Student: The target is a biotin attachment protein from Alphaproteobacteria: MADSVPLVVPDGLWEEDDAEAVVSAWLYEEGDCVTEGRVICELMVEKVSFDIEAPASGILKIVAKKEVSVSRGDLLAQIEA

The starting nanobody, numbered sequentially along its chain, is: QVQLQESGGGLVQPGGSLRLSCAASGSGASKSIRGWYRQPPGKQREWVATITSGGKTFYADSVKGRFAISRDNAKNTVYLQMNDLKPEDTAVYYCNAMLGGSYSWGQGTQVTVSS

Backbone model:
């Protein structure tokens, strides 16, 4: 099996401990090749958008689909290097 | 921004152990998601392990069971305990931190596993 680098919902984007984010956009499709450091996902928390960069180069495997609610530390995607 | 400094690399025999450290400074370091990556000679950098600010851990299959990532928030430091080291673990090991959706990287520490 290929190693799957986790992309998780970051801490430090918002202060409210129990607030959830919504995945507002994926900038790439399932199976696309993404590049480390490029923005690949946008989260929205209480009308504020946050850009999320890829943790590695590789093939995008989306776990949290667009419009799904997520909490800090939840898995958003895996990058198959 | 988070600033990172790796340490603990060195030369070790196969089957040996090393503990890498990654000290962080800067605003929000205790809330960052931290990871270890490695770049073997002549190859692309590859992911090794990740620890969330809440302590949840993830490992690459190649190191699962041999490596353990941990964090000490009082020291803003993340560790990589590497056991049962193999020649293929030879690489420059980098730590990173993700805060606010962006990554910061350390300068790397060399680990060489050789008989």
């Amino acid at each position: 099996m290929a190693d799957s680098v986790p992309l998780v919902v970051p801490d430090g984007l918002w202060e409210e401990d129990d607030a959830e984010a919504v995945v507002s956009a994926w900038l790439y499709e399932e199976g696309d090749c993404v590049t480390e450091g490029r923005v690949i996902c946008e989260l929205m928390v209480e009308k504020v958008s946050f850009d999320i960069e890829a943790p590695a180069s590789g093939i995008l495997k989306i776990v949290a689909k667009k419009e799904v609610s997520v909490s800090r530390g939840d898995l958003l995607a895996q990058i198959e290097a | 921004q988070v600033q990172l400094q790796e340490s603990g690399g060195g030369l070790v025999q196969p089957g040996g152990s090393l503990r890498l450290s990654c000290a962080a400074s800067g605003s929000g370091a205790s809330k960052s998601i931290r990871g270890w990556y490695r770049q073997p000679p002549g190859k692309q950098r590859e992911w090794v392990a990740t620890i969330t600010s809440g302590g949840k851990t993830f490992y690459a299959d190649s190191v699962k069971g041999r490596f353990a990532i941990s964090r000490d928030n009082a020291k803003n430091t993340v560790y990589l305990q590497m056991n049962d080291l193999k020649p293929e673990d030879t690489a420059v090991y980098y730590c990173n931190a993700m805060l606010g959706g962006s990554y910061s990287w350390g300068q790397g520490t060399q680990v060489t596993v050789s008989s």

Tutor: None of these binders has been made or tested, so every structure and binding effect is a prediction.

Student: What does M98V do? The binder's Met98, in CDR3, rests against the target's Pro10.

Tutor: Computed binding goes down, and the mutant has no reliable placement on the target. Valine is short and branches near the backbone, so it may fail to reach the proline.

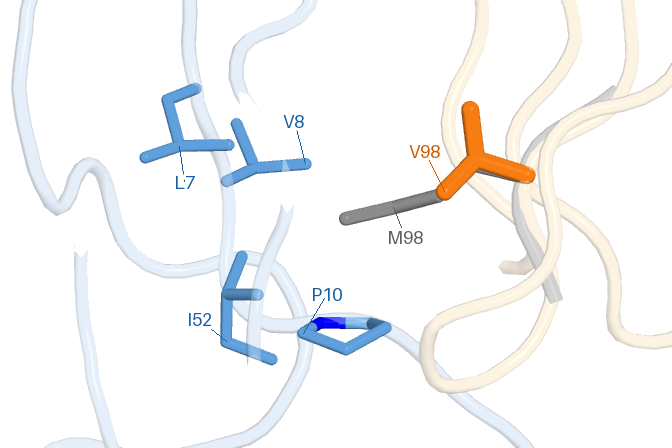
M98V overlaid on the template's pose near Leu7 and Pro10, with the old side chain gray, the new one orange and target residues blue. Only one of the repeated predictions is pictured each time, with dashes for its possible hydrogen bonds; the description keeps to bonds found in a majority of the models.

Student: And K31T+F58Y? Lys31 in CDR1 touches the target's Asp11, and Phe58 in CDR2 lies against its Pro6 and Val8.

Tutor: The pair is predicted to be harmless but no help, so the template stays. Both new residues keep the old contacts, and the binder's Trp47 also reaches the target's Asp3. The lysine's charge seems dispensable.

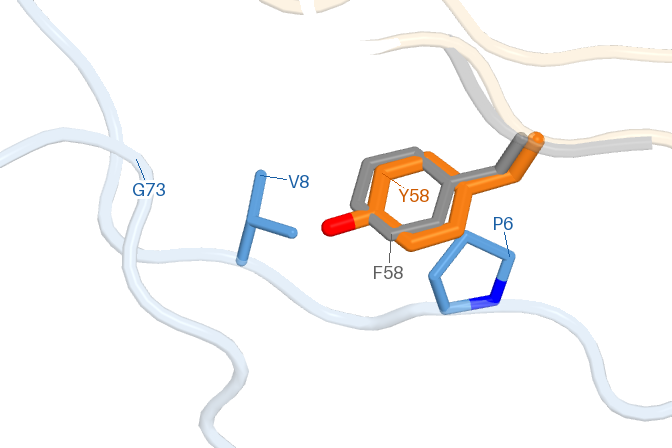
F58Y beside the target's Pro6, Val8 and Gly73.

Student: What about M98T+Y103F? Met98 meets Pro10, while Tyr103, also in CDR3, covers the target's Glu53, Ala54 and Pro55.

Tutor: This mutant scores below the template, and its binding position is uncertain. Threonine is shaped like valine and may share its problem, though the two mutations can't be separated here.

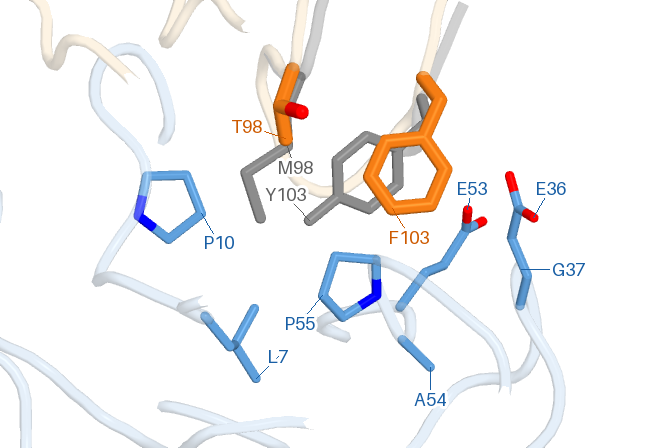
Y103F and M98T, with the target's Leu7, Pro10, Glu53, Ala54 and Pro55.

Student: How does I33V+F58Y fare? Ile33 in CDR1 contacts the target's Val8 and Pro10, and Phe58 its Pro6 and Val8.

Tutor: The predicted effect is positive, and this becomes the template. Val33 keeps only Val8, Tyr58 keeps both partners, and Trp47 trades the target's Ser4 for Asp3. These contacts don't explain the gain, and neither mutation appears alone.

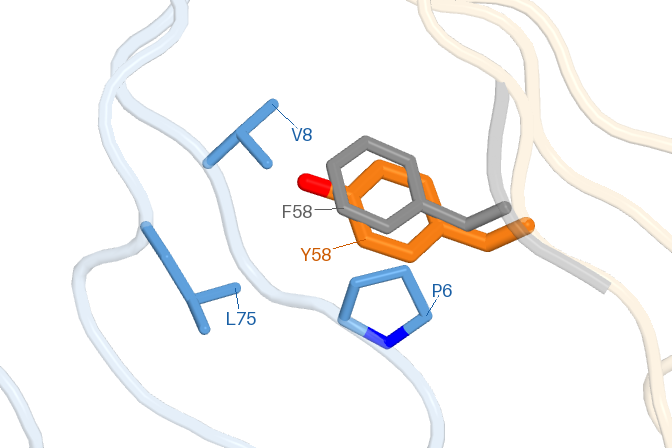
F58Y with the target's Pro6, Val8 and Leu75.

Student: What happens with M98F, again replacing the methionine on Pro10?

Tutor: Computed binding goes up, so Phe98 is carried forward. Its ring touches the target's Leu7 as well as Pro10, probably covering this nonpolar patch more fully. At the target's Asp11, the binder's Ser53 loosens its contact, but Leu99 moves in and Gly100 forms a backbone-to-backbone hydrogen bond.

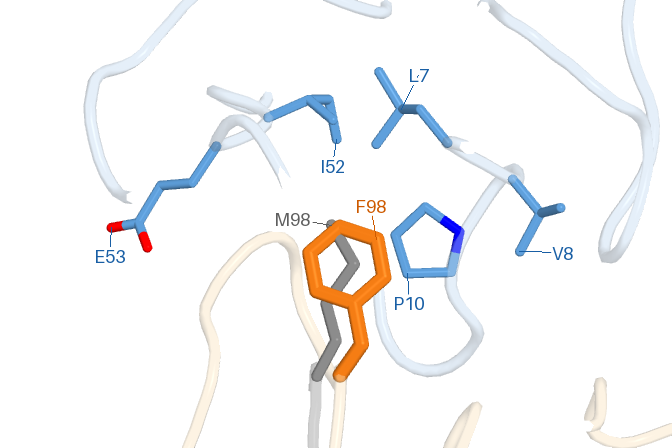
M98F among the target's Leu7, Val8, Pro10 and Ile52.

Student: And A29S+Y103F? Ala29 in CDR1 has no consistent partner, and Tyr103 lies over Glu53, Ala54 and Pro55.

Tutor: Together they are predicted to be helpful, and both enter the template. Ser29 still has no regular contact. Phe103 keeps the tyrosine's partners and adds a hydrogen bond from its backbone to Glu53. That could reflect a better-seated loop, but neither mutation is isolated.

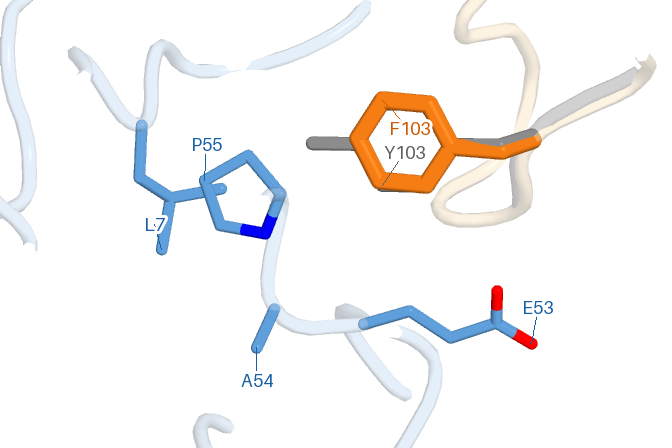
Y103F beside the target's Glu53, Ala54 and Pro55.

Student: What does G101A do? Gly101 in CDR3 hydrogen-bonds with the target's Glu53, backbone to backbone.

Tutor: Computed binding drops sharply, and no dependable complex emerges. Glycine allows close approach and unusual backbone angles, so even a methyl group may disrupt this pairing.

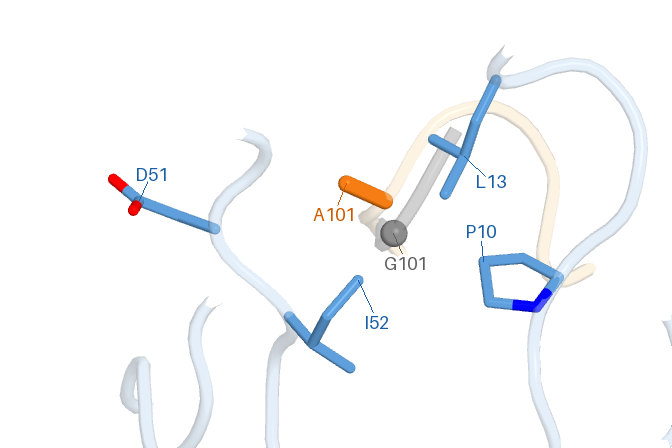
G101A near the target's Pro10, Leu13, Asp51 and Ile52.

Student: What about T50G+S102T? Thr50 in CDR2 touches the target's Pro6, and Ser102 in CDR3 hydrogen-bonds to its Glu53.

Tutor: The predicted effect is strongly negative, with the binding position unresolved. Glycine removes the side chain that met Pro6, while threonine may crowd the loop. Either could be responsible.

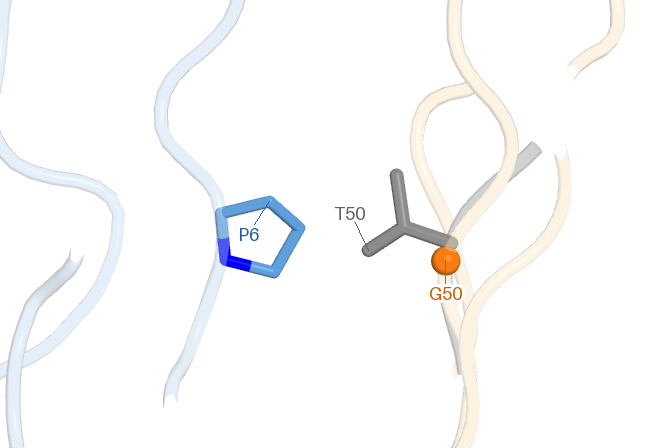
T50G overlaid on the template's pose beside the target's Pro6.

Student: How about K31Y, changing the lysine next to Asp11?

Tutor: It scores below the template. Tyr31 still touches Asp11, but Phe103 loses its backbone hydrogen bond to Glu53. Since threonine seemed tolerable here, the ring's bulk is a likelier cause than the missing charge, perhaps by shifting the binder.

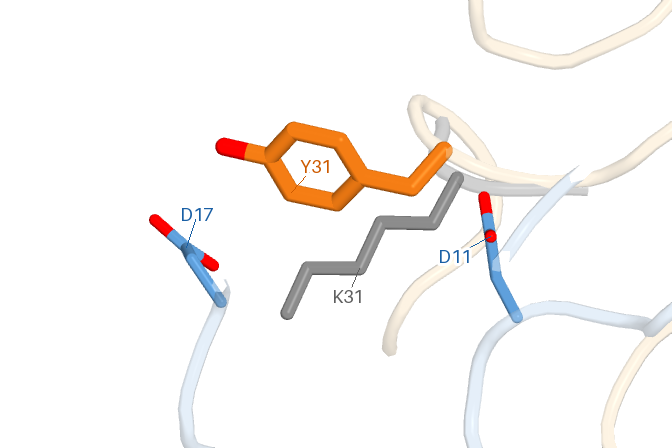
K31Y with the target's Asp11 and Asp17.

Student: And G100L+G101S? These CDR3 glycines pair with the backbones of Asp11 and Glu53, respectively.

Tutor: The combination is predicted to be very harmful. Leu100 keeps its bond and reaches the target's Gly12 and Leu13. Ser101 bonds to the backbone of the target's Asp51 instead of Glu53 and touches Ile52, while Phe103 loses its Glu53 hydrogen bond and its Ala54 contact. The new contacts apparently can't replace the Glu53 pairing, and G101A makes position 101 the likelier cause.

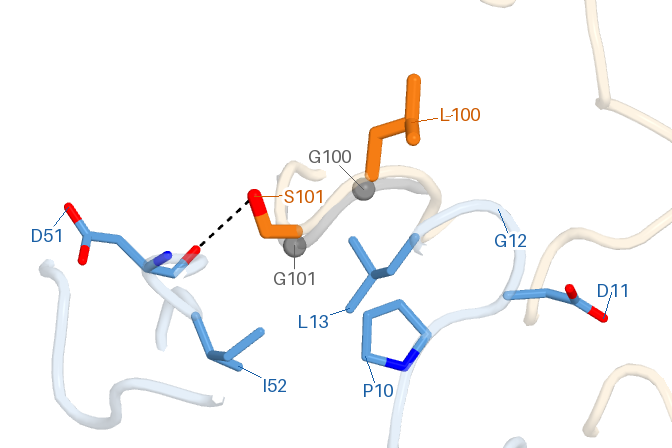
G100L and G101S with the target's Asp11, Gly12, Leu13, Asp51 and Ile52.

Student: What happens with Y58V? In this template, Tyr58 rests on Pro6.

Tutor: Computed binding goes down steeply, and the mutant can't be placed with any certainty. Aromatic rings stack well on proline, and valine probably offers too little surface.

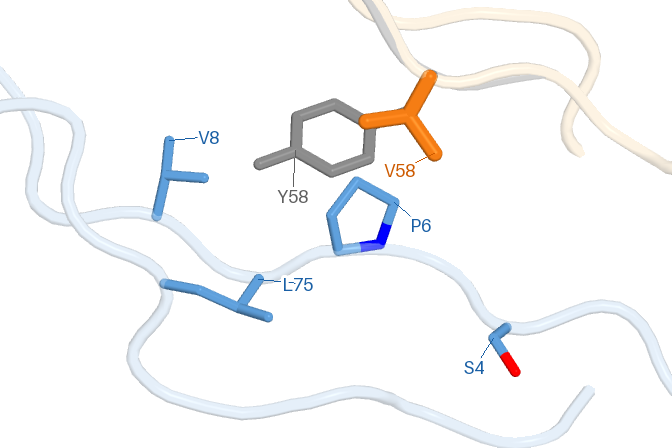
Y58V overlaid on the template's pose near the target's Ser4, Pro6 and Val8.

Student: And F98I, replacing the ring against Leu7 and Pro10?

Tutor: This mutant scores far below the template and finds no trustworthy binding position. Isoleucine is hydrophobic, but it branches near the backbone like valine and threonine, so shape appears to matter.

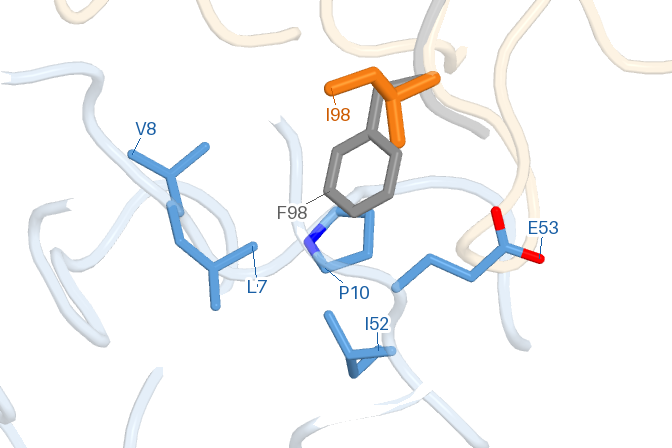
F98I among the target's Leu7, Val8, Pro10 and Ile52.

Student: What about G101S+S102A? Both old residues hydrogen-bond to Glu53, the glycine through its backbone.

Tutor: The predicted effect is severely negative, leaving the complex poorly defined. Position 101 again gains a side chain, and alanine lacks the serine's hydroxyl. Both could weaken the hold on Glu53, though their shares are unknown.

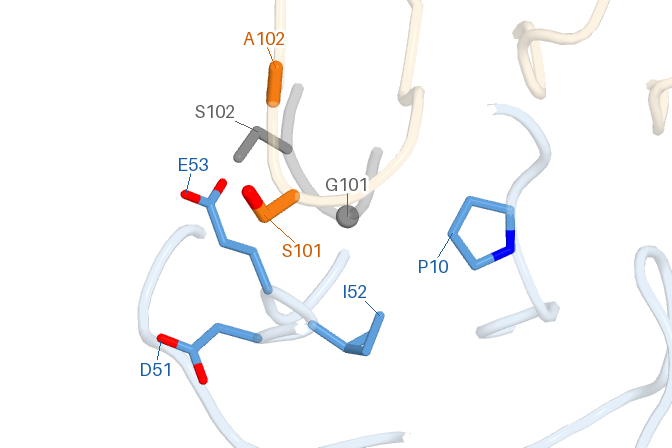
G101S and S102A overlaid on the template's pose near the target's Asp51, Ile52 and Glu53.

Student: What does G100R do? Gly100 has that backbone bond with Asp11.

Tutor: Computed binding goes up, and Arg100 joins the template. It preserves the bond and adds contact with Gly12, so this position seems to have room for a side chain. Positive charge may also suit this acidic target, although no salt bridge appears.

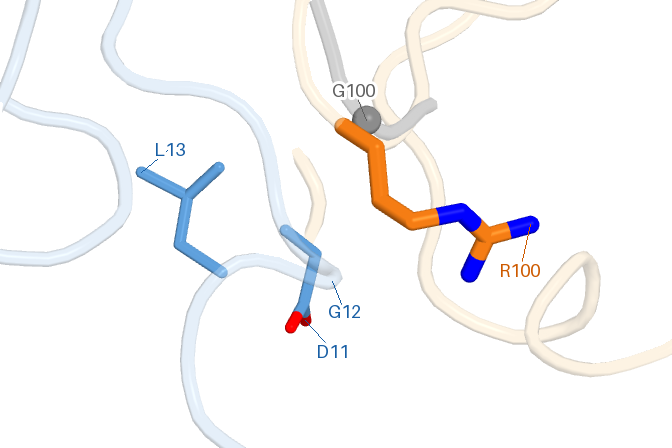
G100R beside the target's Asp11, Gly12 and Leu13.

Student: And S53D+F98L? The binder's Ser53, in CDR2, only grazes Asp11, while Phe98 lies against Leu7 and Pro10.

Tutor: The mutant scores far below the template. Asp53 puts a negative charge against Asp11, and Leu98 keeps Pro10 but loses Leu7. The binder's Lys31 also nears the target's similarly charged Arg72, while Arg100 gains a hydrogen bond to Gly12's backbone. Repulsion and poorer packing may both contribute.

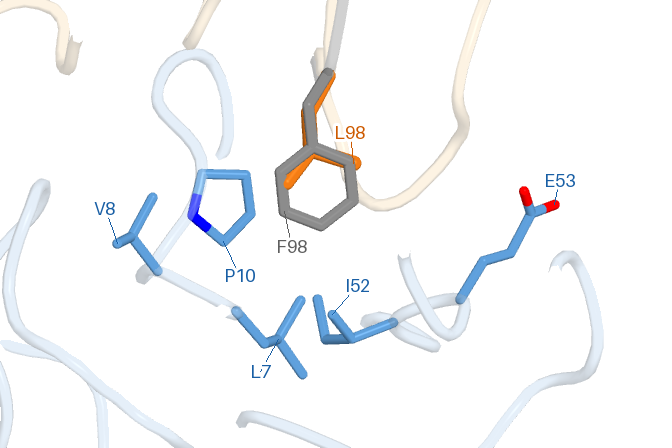
F98L among the target's Leu7, Val8, Pro10 and Ile52.

Student: What about F98W, putting a different ring at Leu7 and Pro10?

Tutor: It is predicted to be very harmful, and no reliable arrangement results. Tryptophan is probably too large for the space that phenylalanine fills.

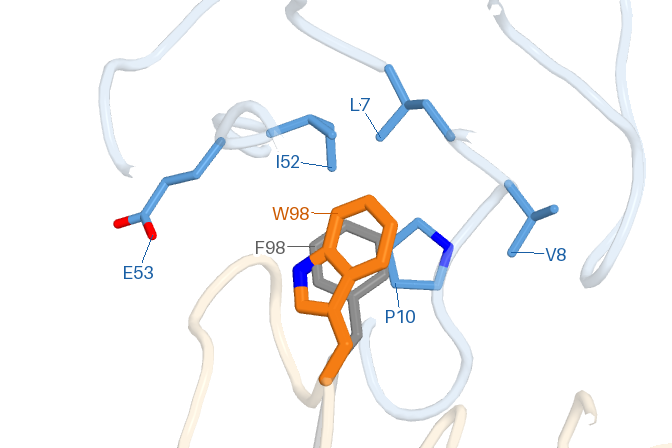
F98W with the target's Leu7, Val8, Pro10 and Ile52.

Student: How does T50S fare, at the threonine touching Pro6?

Tutor: Computed binding falls a long way. Ser50 only brushes Pro6, which suggests that threonine's methyl group supplies important packing. That also fits the result for the mutant with glycine here.

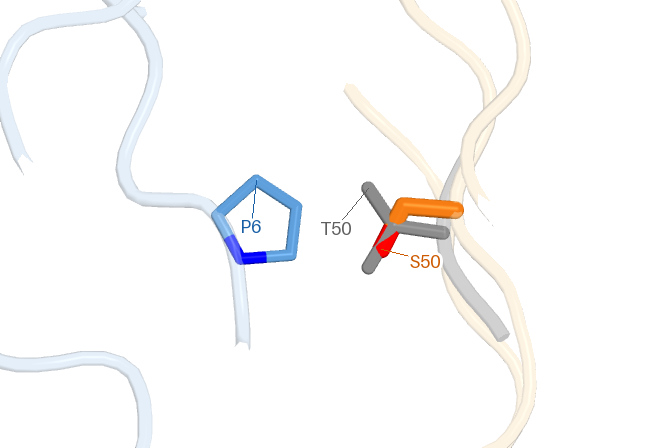
T50S beside the target's Pro6.

Student: Which design is best overall?

Tutor: The one carrying A29S+I33V+F58Y+M98F+G100R+Y103F. Its predicted binding is far above the starting design's, and its interface is modelled with confidence: QVQLQESGGGLVQPGGSLRLSCAASGSGSSKSVRGWYRQPPGKQREWVATITSGGKTYYADSVKGRFAISRDNAKNTVYLQMNDLKPEDTAVYYCNAFLRGSFSWGQGTQVTVSS

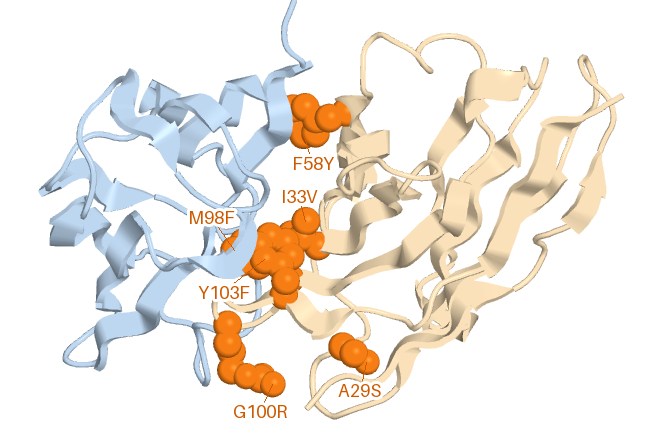
The whole final complex, with the target pale blue, the binder pale orange and the side chains changed from the start as orange spheres.

Student: So what does this target want from a binder?

Tutor: The predictions favor closely fitted nonpolar contacts along the target's Pro6 to Pro10. That means threonine at binder position 50 and an aromatic ring at 58 against Pro6, valine at 33 beside Val8, and phenylalanine at 98 against Leu7 and Pro10.

They also favor a CDR3 held by hydrogen bonds to Asp11 and Glu53. Position 100 benefits from arginine, while 101 does best as glycine. The best design keeps Ser102 bonded to Glu53 and lays Phe103 over Glu53 to Pro55. Its framework contacts, which no mutation probes, include Trp47 near the target's N-terminus, Tyr37 bonded to Pro55's backbone and Arg45 in a salt bridge with Glu36.

The predictions argue against smaller side chains at 50 or 58, branched residues or tryptophan at 98, tyrosine at 31, a side chain at 101 and, less certainly, a negative charge facing Asp11.